Designing a minibinder against 50S ribosomal protein L5

The target was 50S ribosomal protein L5, with the sequence: MNPMKEVLLDKVVVNMGCADDKQKLDKSVKFLGGIIDQKVKVVQTRKRNTFGMPKGKDTGVKVTLRGAAAKKFVKDALVAVENKLRQSQINGGNLSFGVKETIDLPGVKYDPDIGILGFDVCIALKRRGFRVKERSLKKSKIGKKHLISKEETIEWVKKNYGVEVLG

The starting binder had the sequence: SEERREHRDYVLKQRLIILVHEFMRSLGIKGKMQILGNEMVDKMSLEDFIEYLLELARENLSRRNFERLRRRIYAKARQ

Computed backbone of the complex, before any changes:
Amino acid sequence: MNPMKEVLLDKVVVNMGCADDKQKLDKSVKFLGGIIDQKVKVVQTRKRNTFGMPKGKDTGVKVTLRGAAAKKFVKDALVAVENKLRQSQINGGNLSFGVKETIDLPGVKYDPDIGILGFDVCIALKRRGFRVKERSLKKSKIGKKHLISKEETIEWVKKNYGVEVLG
Amino acid sequence: SEERREHRDYVLKQRLIILVHEFMRSLGIKGKMQILGNEMVDKMSLEDFIEYLLELARENLSRRNFERLRRRIYAKARQ
């Protein structure tokens, strides 16, 4: 197998949607800050209804993990969903799933001040050699052979984490 | 596998801490049950942890409420 075509973990994005609930936002920041040794980002978007009038705001907390921290978090998050994914949760080069309760993560202990929260995990994959093409704006597009298929993504997660893919 | 069973037992122990905490709170009883449970959750089997929680709860409940809680704990553990 050509090592330059190997599928690798690129990043993991952890997201907690909080809508317009400031208490939930504060708890989510505290939760993620307590389990991830990295600064979390608070995101905020104002919503409008059909008539363009303000409806409220859509807040959340987000962190992007790479390297060893990402690998460890993927393992723990997959354990939290019992190492099972549905095919609908897997796209070419990307996997996404929700963890409904924070206590499902290995090592998380119940804290009444935080309560039980849910979060979303998005895993992005890449091919080795991807960076070779970044020398100018006029570089050729990444060819289809560098894109990661759904089938390759399924095989990657089965091989690296023993995940059962349903559906 | 043994790893899946250990994780399921850990999650169940955490759910039992939540159950006891909410039960006590519904009766207006303040306590450190969640803190004490968390200290021991990694140190005991599921069976031993259940008895630990019951022992802690017995000090804070009437006999009637203790039996209600005990019944709920064992019902939860069998799921």
């Amino acid at each position: 197998m050509n090592p330059m075509k190997e599928v690798l973990l690129d990043k993991v994005v952890v997201n907690m949607g909080c809508a317009d609930d400031k208490q939930k936002l504060d708890k989510s920041v505290k939760f993620l800050g307590g389990i991830i040794d990295q600064k979390v980002k608070v995101v905020q978007t104002r919503k409008r209804n059909t008539f363009g009038m303000p409806k409220g705001k859509d807040t959340g907390v987000k962190v992007t993990l790479r390297g060893a921290a990402a690998k460890k978090f993927v393992k723990d998050a997959l354990v939290a969903v019992e190492n099972k994914l549905r095919q609908s949760q897997i796209n070419g080069g990307n996997l996404s799933f929700g963890v409904k309760e924070t206590i499902d993560l290995p090592g998380v202990k119940y804290d009444p001040d935080i309560g039980i929260l849910g979060f979303d995990v998005c895993i992005a994959l890449k091919r080795r050699g991807f960076r070779v093409k970044e020398r100018s704006l006029k570089k050729s597009k990444i060819g289809k052979k560098h894109l990661i298929s759904k089938e390759e993504t399924i095989e990657w997660v089965k091989k690296n984490y023993g995940v059962e893919v349903l559906g | 596998s043994e790893e899946r069973r250990e994780h399921r037992d850990y999650v169940l122990k955490q759910r039992l801490i939540i159950l006891v905490h909410e039960f006590m709170r519904s009766l207006g009883i303040k306590g450190k049950m969640q803190i004490l449970g968390n200290e021991m959750v990694d140190k005991m089997s599921l069976e031993d942890f259940i008895e630990y929680l019951l022992e802690l709860a017995r000090e804070n409940l009437s006999r009637r409420n203790f039996e209600r809680l005990r019944r709920r704990i064992y019902a939860k553990a069998r799921q």

All structures and effects of sequence changes described here were predicted by computer, and none was measured.

Round 1 made the replacements H7→R and N38→F in the starting binder, the first baseline, and predicted affinity fell. In the binder's first helix, H7 had rested on target V79 and P106 and hydrogen-bonded to the backbone of D104. In its second helix, N38 had lain against target K109 and formed backbone hydrogen bonds with K109 and Y110. The variant could not be placed reliably, so its new contacts were unknown.

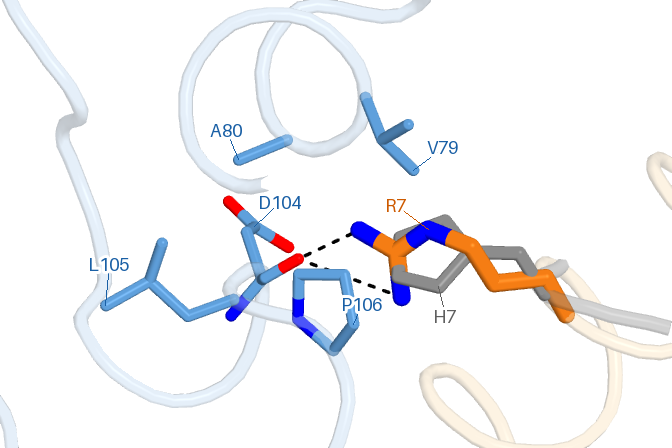
H7→R near target V79, D104 and P106, with the old side chain in gray, the new one in orange and target residues in blue. Dashes in these pictures mark polar contacts in a single prediction; a bond that most other predictions lack is treated as absent in the text.

Round 2 tried H7→I and Y10→K, and predicted binding went down. Binder Y10, a turn along from H7, had covered target G107 and hydrogen-bonded to the backbone of V108. Isoleucine has no polar group to bond as histidine did, and lysine lacks tyrosine's flat ring. Either could have mattered, but no dependable model of the complex emerged.

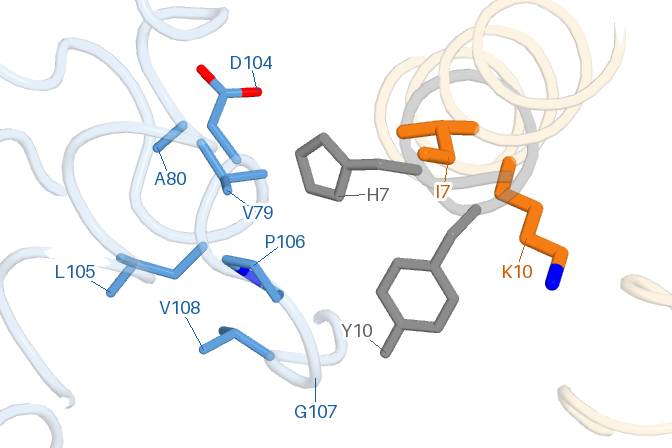
H7→I and Y10→K near target V79, D104, P106, G107 and V108.

In round 3, the binder bearing H21→V and N38→D was predicted to underperform the baseline. H21, in the first helix, had leaned on the rings of target Y110 and P112, which the shorter valine might not reach. Aspartate resembles asparagine in shape but cannot donate a hydrogen bond to a backbone carbonyl. With the variant's position uncertain, both explanations remained conjecture.

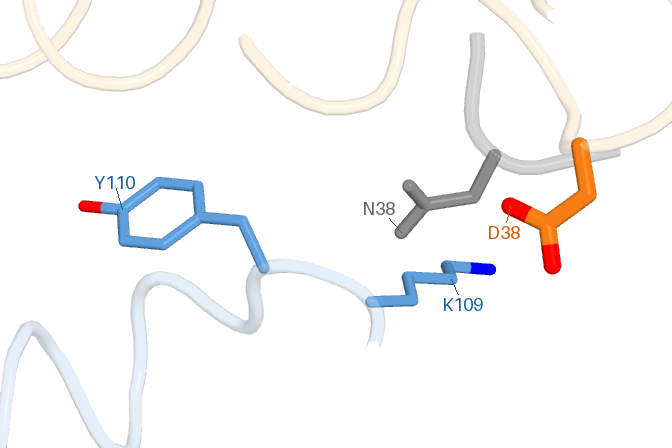
N38→D beside target K109 and Y110.

For the Q14→Y and N38→Y variant of round 4, predicted binding weakened. Q14, in the binder's first helix, had fitted against target I103 and K109 while hydrogen-bonding to the backbone of V108 and Y110. Two bulky rings may have crowded the stretch of target loop that Q14 and N38 both touched, though the prediction gave no clear arrangement in which to check.

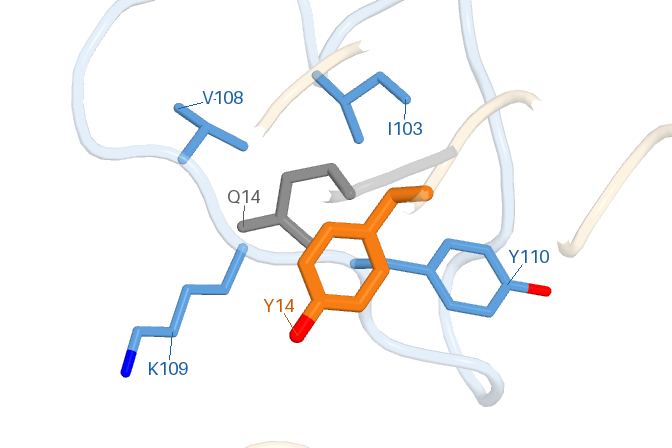
Q14→Y beside target I103, V108, K109 and Y110.

As a result of Q14→R and R15→I in round 5, modelled affinity dropped. Binder R15 had formed salt bridges with target E101 and D104 and lain against I103. Isoleucine cannot pair with those acids, while arginine at 14 would bring a positive charge close to target K109. The variant found no convincing fit, and the two effects could not be separated.

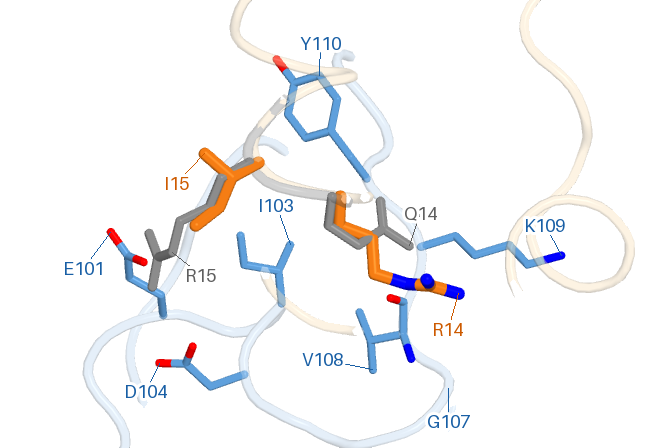
Q14→R and R15→I laid onto the earlier design's pose, near target E101, I103, D104 and K109.

Round 6 paired Q14→D with I18→V, and predicted binding declined. I18, in the binder's first helix, had made hydrophobic contact with target Y110 and I116. Valine offers less surface for that job, and aspartate would put a short, charged group beside the nonpolar target I103. These were only plausible costs, since the binding geometry was again unresolved.

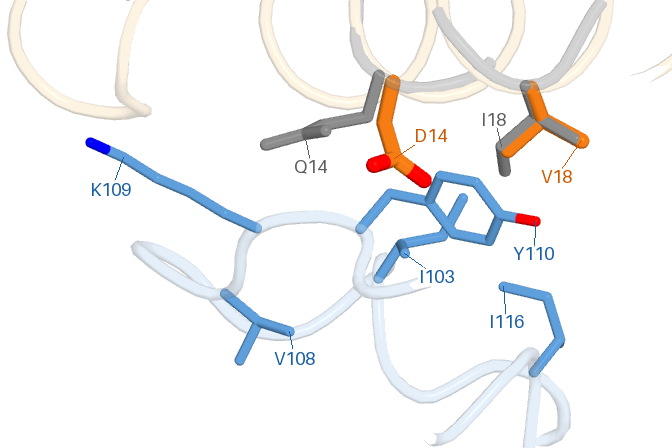
Q14→D and I18→V laid onto the earlier design's pose, near target I103, Y110 and I116.

In round 7, the binder carrying R15→N alone did worse than the baseline in the prediction. It had no trustworthy placement either, but here the loss belonged to a single replacement. Asparagine is short and neutral, so the likely cause was losing arginine's reach and its attraction to target E101 and D104.

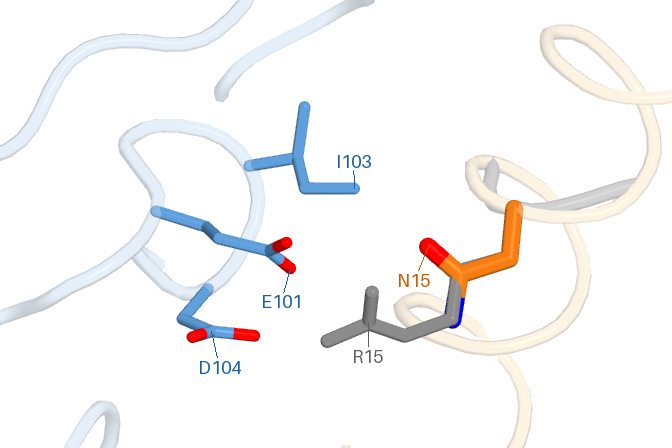
R15→N laid onto the earlier design's pose, near target E101, I103 and D104.

For round 8's Q14→V and N38→K variant, the computed strength of binding shrank, and its orientation on the target was unclear. Valine branches close to the backbone and may have fitted poorly against target I103, while lysine risked repelling target K109. Every replacement of binder N38 had now accompanied a loss, though always alongside another change. The starting binder was still the baseline.

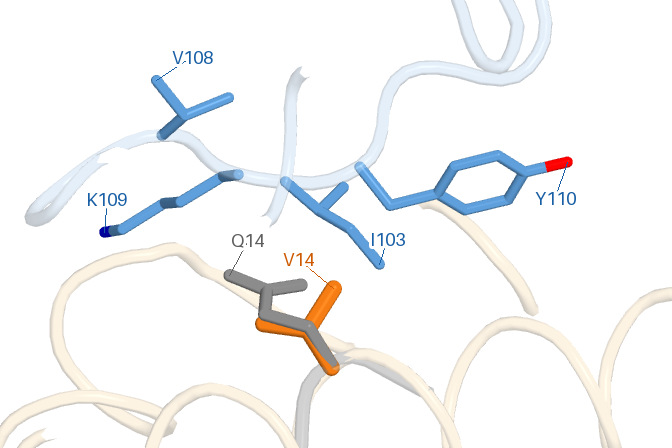
Q14→V laid onto the earlier design's pose, near target I103, V108, K109 and Y110.

With E22→I and Q34→Y in round 9, predicted affinity rose. E22, in the binder's first helix, had only grazed target Y110, and I22 made no lasting contact. In the second helix, Y34 gave up glutamine's hydrogen bond to the target Y110 backbone but stayed against Y110 and P112. Binder I17 now reached Y110 too, while binder R4 came near the similarly charged target K84. Less polar surroundings may have suited the two target rings, but neither replacement could be credited alone. Both entered the baseline.

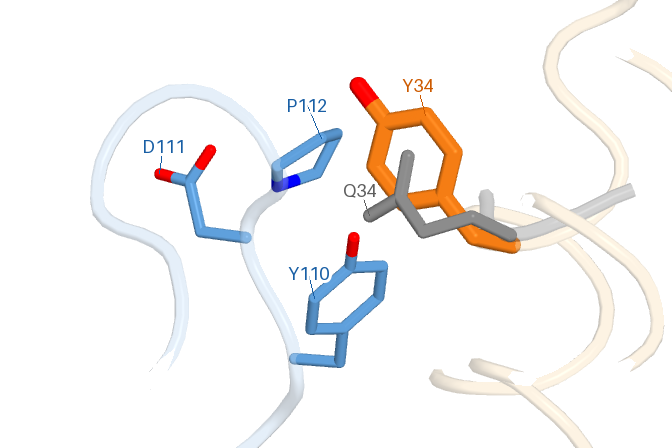
Q34→Y beside target Y110, D111 and P112.

Round 10 introduced H7→D and Q14→L, and predicted binding went down sharply. Binder D7 kept none of histidine's steady contacts with target V79, P106 and D104, perhaps because its negative charge was unwelcome near D104. L14 still touched target I103 but lacked glutamine's backbone hydrogen bonds. Binder R4 also moved away from target K84. The baseline was unchanged.

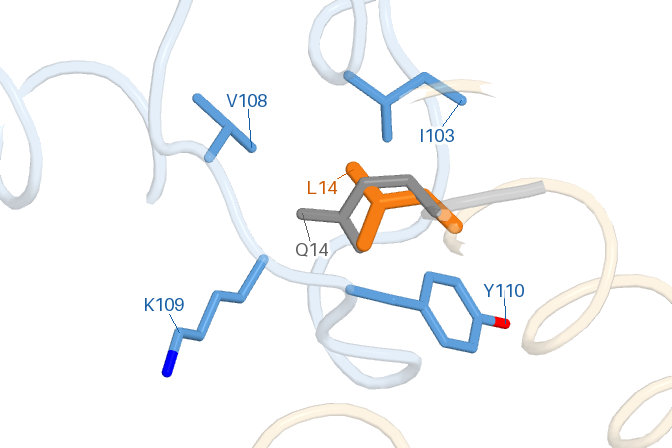
Q14→L beside target I103, V108, K109 and Y110.

In round 11, the binder bearing Q14→L and Y34→V was predicted to outperform the baseline. L14 again rested on target I103, now joined by binder V11, and V34 touched target Y110 and P112 as tyrosine had. Binder I17 lost contact with target Y110, and binder I18 with target I103. Glutamine's hydrogen bonds were evidently dispensable, possibly because leucine suited the hydrophobic I103. This also made H7→D the likelier cause of round 10's loss. Both replacements were carried forward.

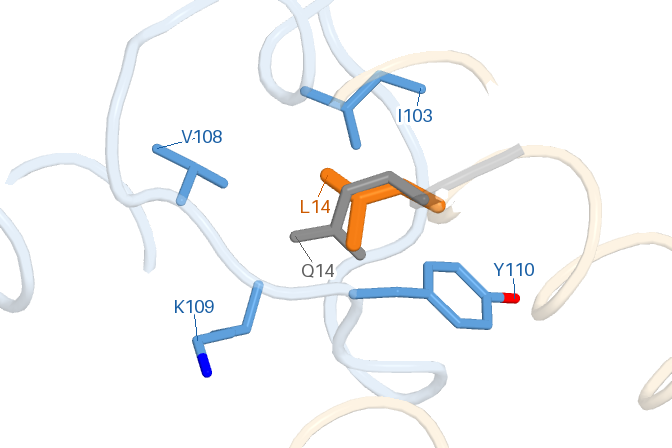
Q14→L next to target I103 and the V108 to Y110 segment.

For the Y10→R variant of round 12, predicted binding grew stronger. Baseline Y10 had by then retained only its hydrogen bond to the target V108 backbone. R10 kept that bond and also lay against target G107, although binder H7 lost touch with target P106. Arginine's long chain and flat, hydrogen-donating tip may have followed this loop more closely. The variant became the baseline.

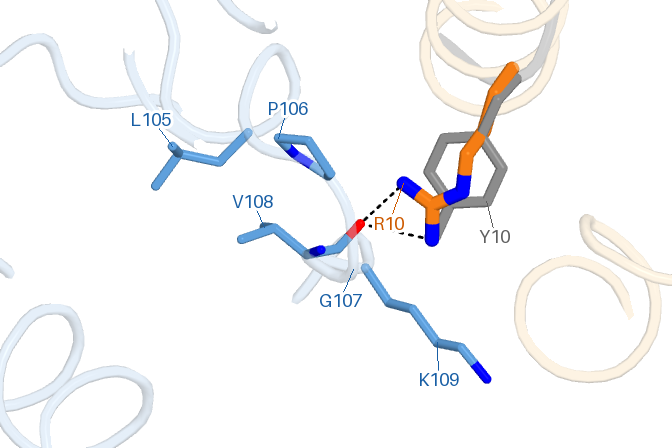
Y10→R beside the target loop from L105 to K109.

As a result of R8→Y and H21→I in round 13, predicted affinity fell steeply. R8, in the binder's first helix, had formed a salt bridge with target E82, though it also sat near the positive K84. Tyrosine removed that charge, and isoleucine removed the histidine ring that had met target Y110 and P112. No reliable complex was obtained to show which mattered more.

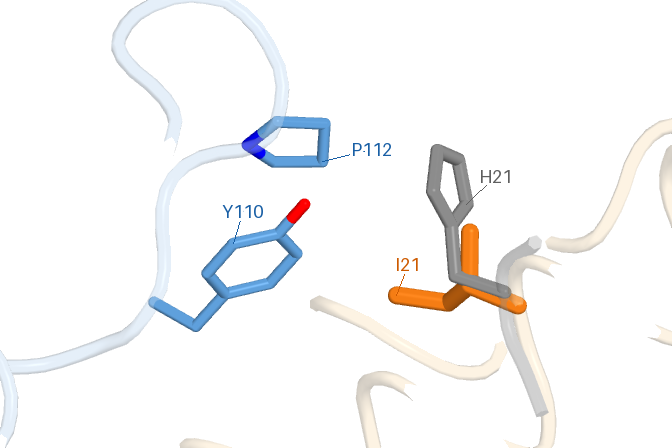
H21→I beside target Y110 and P112.

Round 14 tested H7→N, and predicted binding stayed about level. Binder N7 preserved the contact with target V79 and the hydrogen bond to the D104 backbone, losing only A80, so a neutral hydrogen-bonding side chain seemed sufficient. Elsewhere, binder E3 paired with target K75, and binder R10 traded contact with target G107 for bonds to the I103 and D104 backbone. Binder R8 moved away from target K84, and binder H21 from target P112. These shifts brought no net gain, and the baseline kept H7.

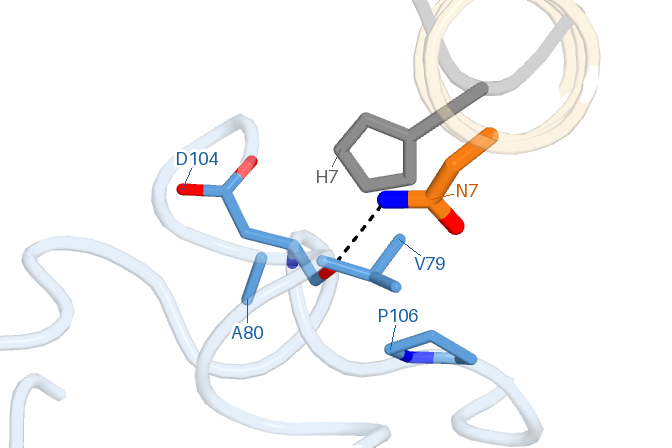
H7→N near target V79, A80, D104 and P106.

In round 15, the binder with R10→N and R15→P was predicted to fall far short of the baseline. Asparagine was probably too short to copy R10's contacts with target G107 and V108. Proline removed the charge that had paired with target E101, and it also tends to disrupt helices. The variant could not be positioned with any certainty and was dropped.

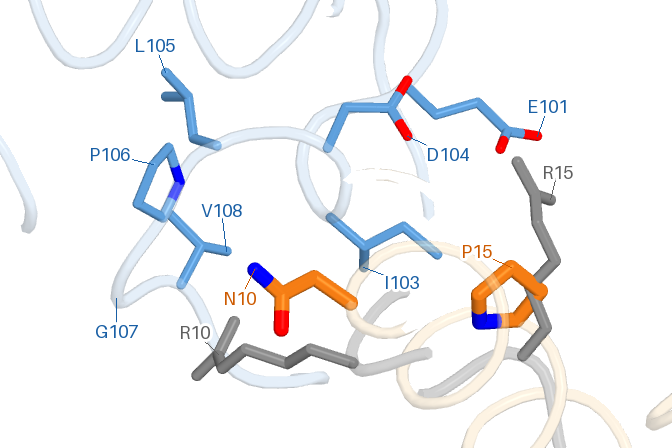
R10→N and R15→P laid onto the earlier design's pose, near target E101, I103, G107 and V108.

For round 16's H7→N and V34→Y variant, the predicted strength of binding was essentially unchanged. Binder N7 behaved as in round 14, with much the same shifts around it, and Y34 met target Y110 and P112 just as valine had. Position 34 therefore seemed to accept either, which suggested that Q14→L had supplied the gain in round 11. Neither replacement was kept.

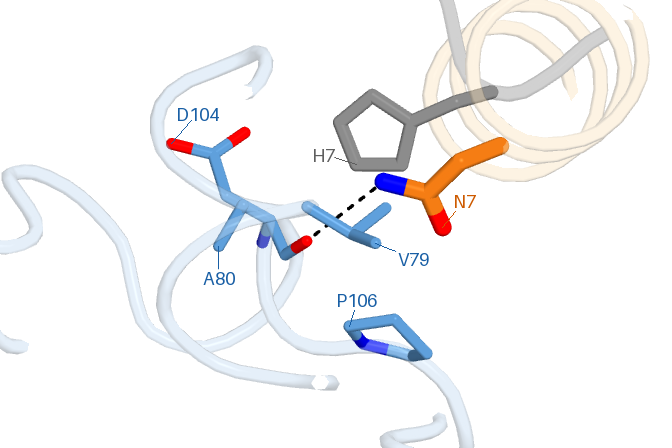
H7→N beside target V79, A80, D104 and P106.

The best design came from round 12 and differed from the start by Y10→R, Q14→L, E22→I and Q34→V. It was predicted to bind far better than the starting binder, with a confidently modelled interface. Its sequence was: SEERREHRDRVLKLRLIILVHIFMRSLGIKGKMVILGNEMVDKMSLEDFIEYLLELARENLSRRNFERLRRRIYAKARQ

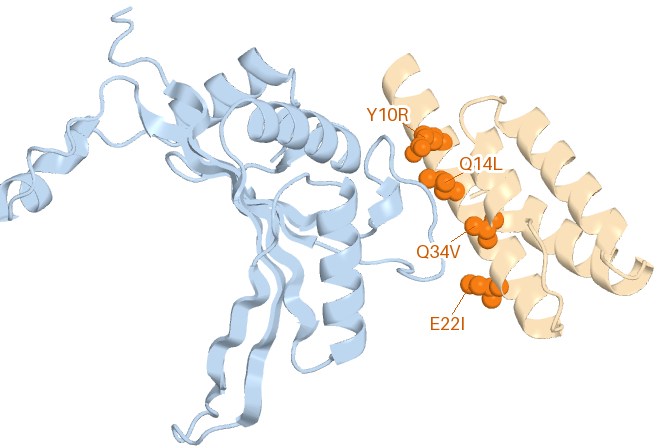
The whole final complex, with the target in pale blue, the binder in pale orange and the side chains that differ from the start as orange spheres.

Overall, the predictions favored a first helix lying along the target's E101 to I116 region, with a largely hydrophobic center. Binder V11 and L14 covered target I103, while binder I18, H21 and either valine or tyrosine at 34 gathered around target Y110, with P112 and I116 alongside. Isoleucine at 22 accompanied a gain but had no steady contact of its own.

Around that center, the predictions favored long, positive side chains: binder R15 for target E101, and binder R10 for the backbone at target G107 and V108. Binder R4 and R8 paired with target E164 and E82 in the final model, though neither was tested alone. Position 7 suited histidine or asparagine, both able to bond to the target D104 backbone, and N38 appeared worth keeping against target K109 and Y110.

The clearest thing to avoid was giving up R15, followed by aspartate at 7. On the weaker evidence of paired replacements, the predictions also discouraged arginine or isoleucine at 7, tyrosine at 8, lysine or asparagine at 10, charged, aromatic or valine side chains at 14, valine at 18, valine or isoleucine at 21, and aromatic or charged residues at 38.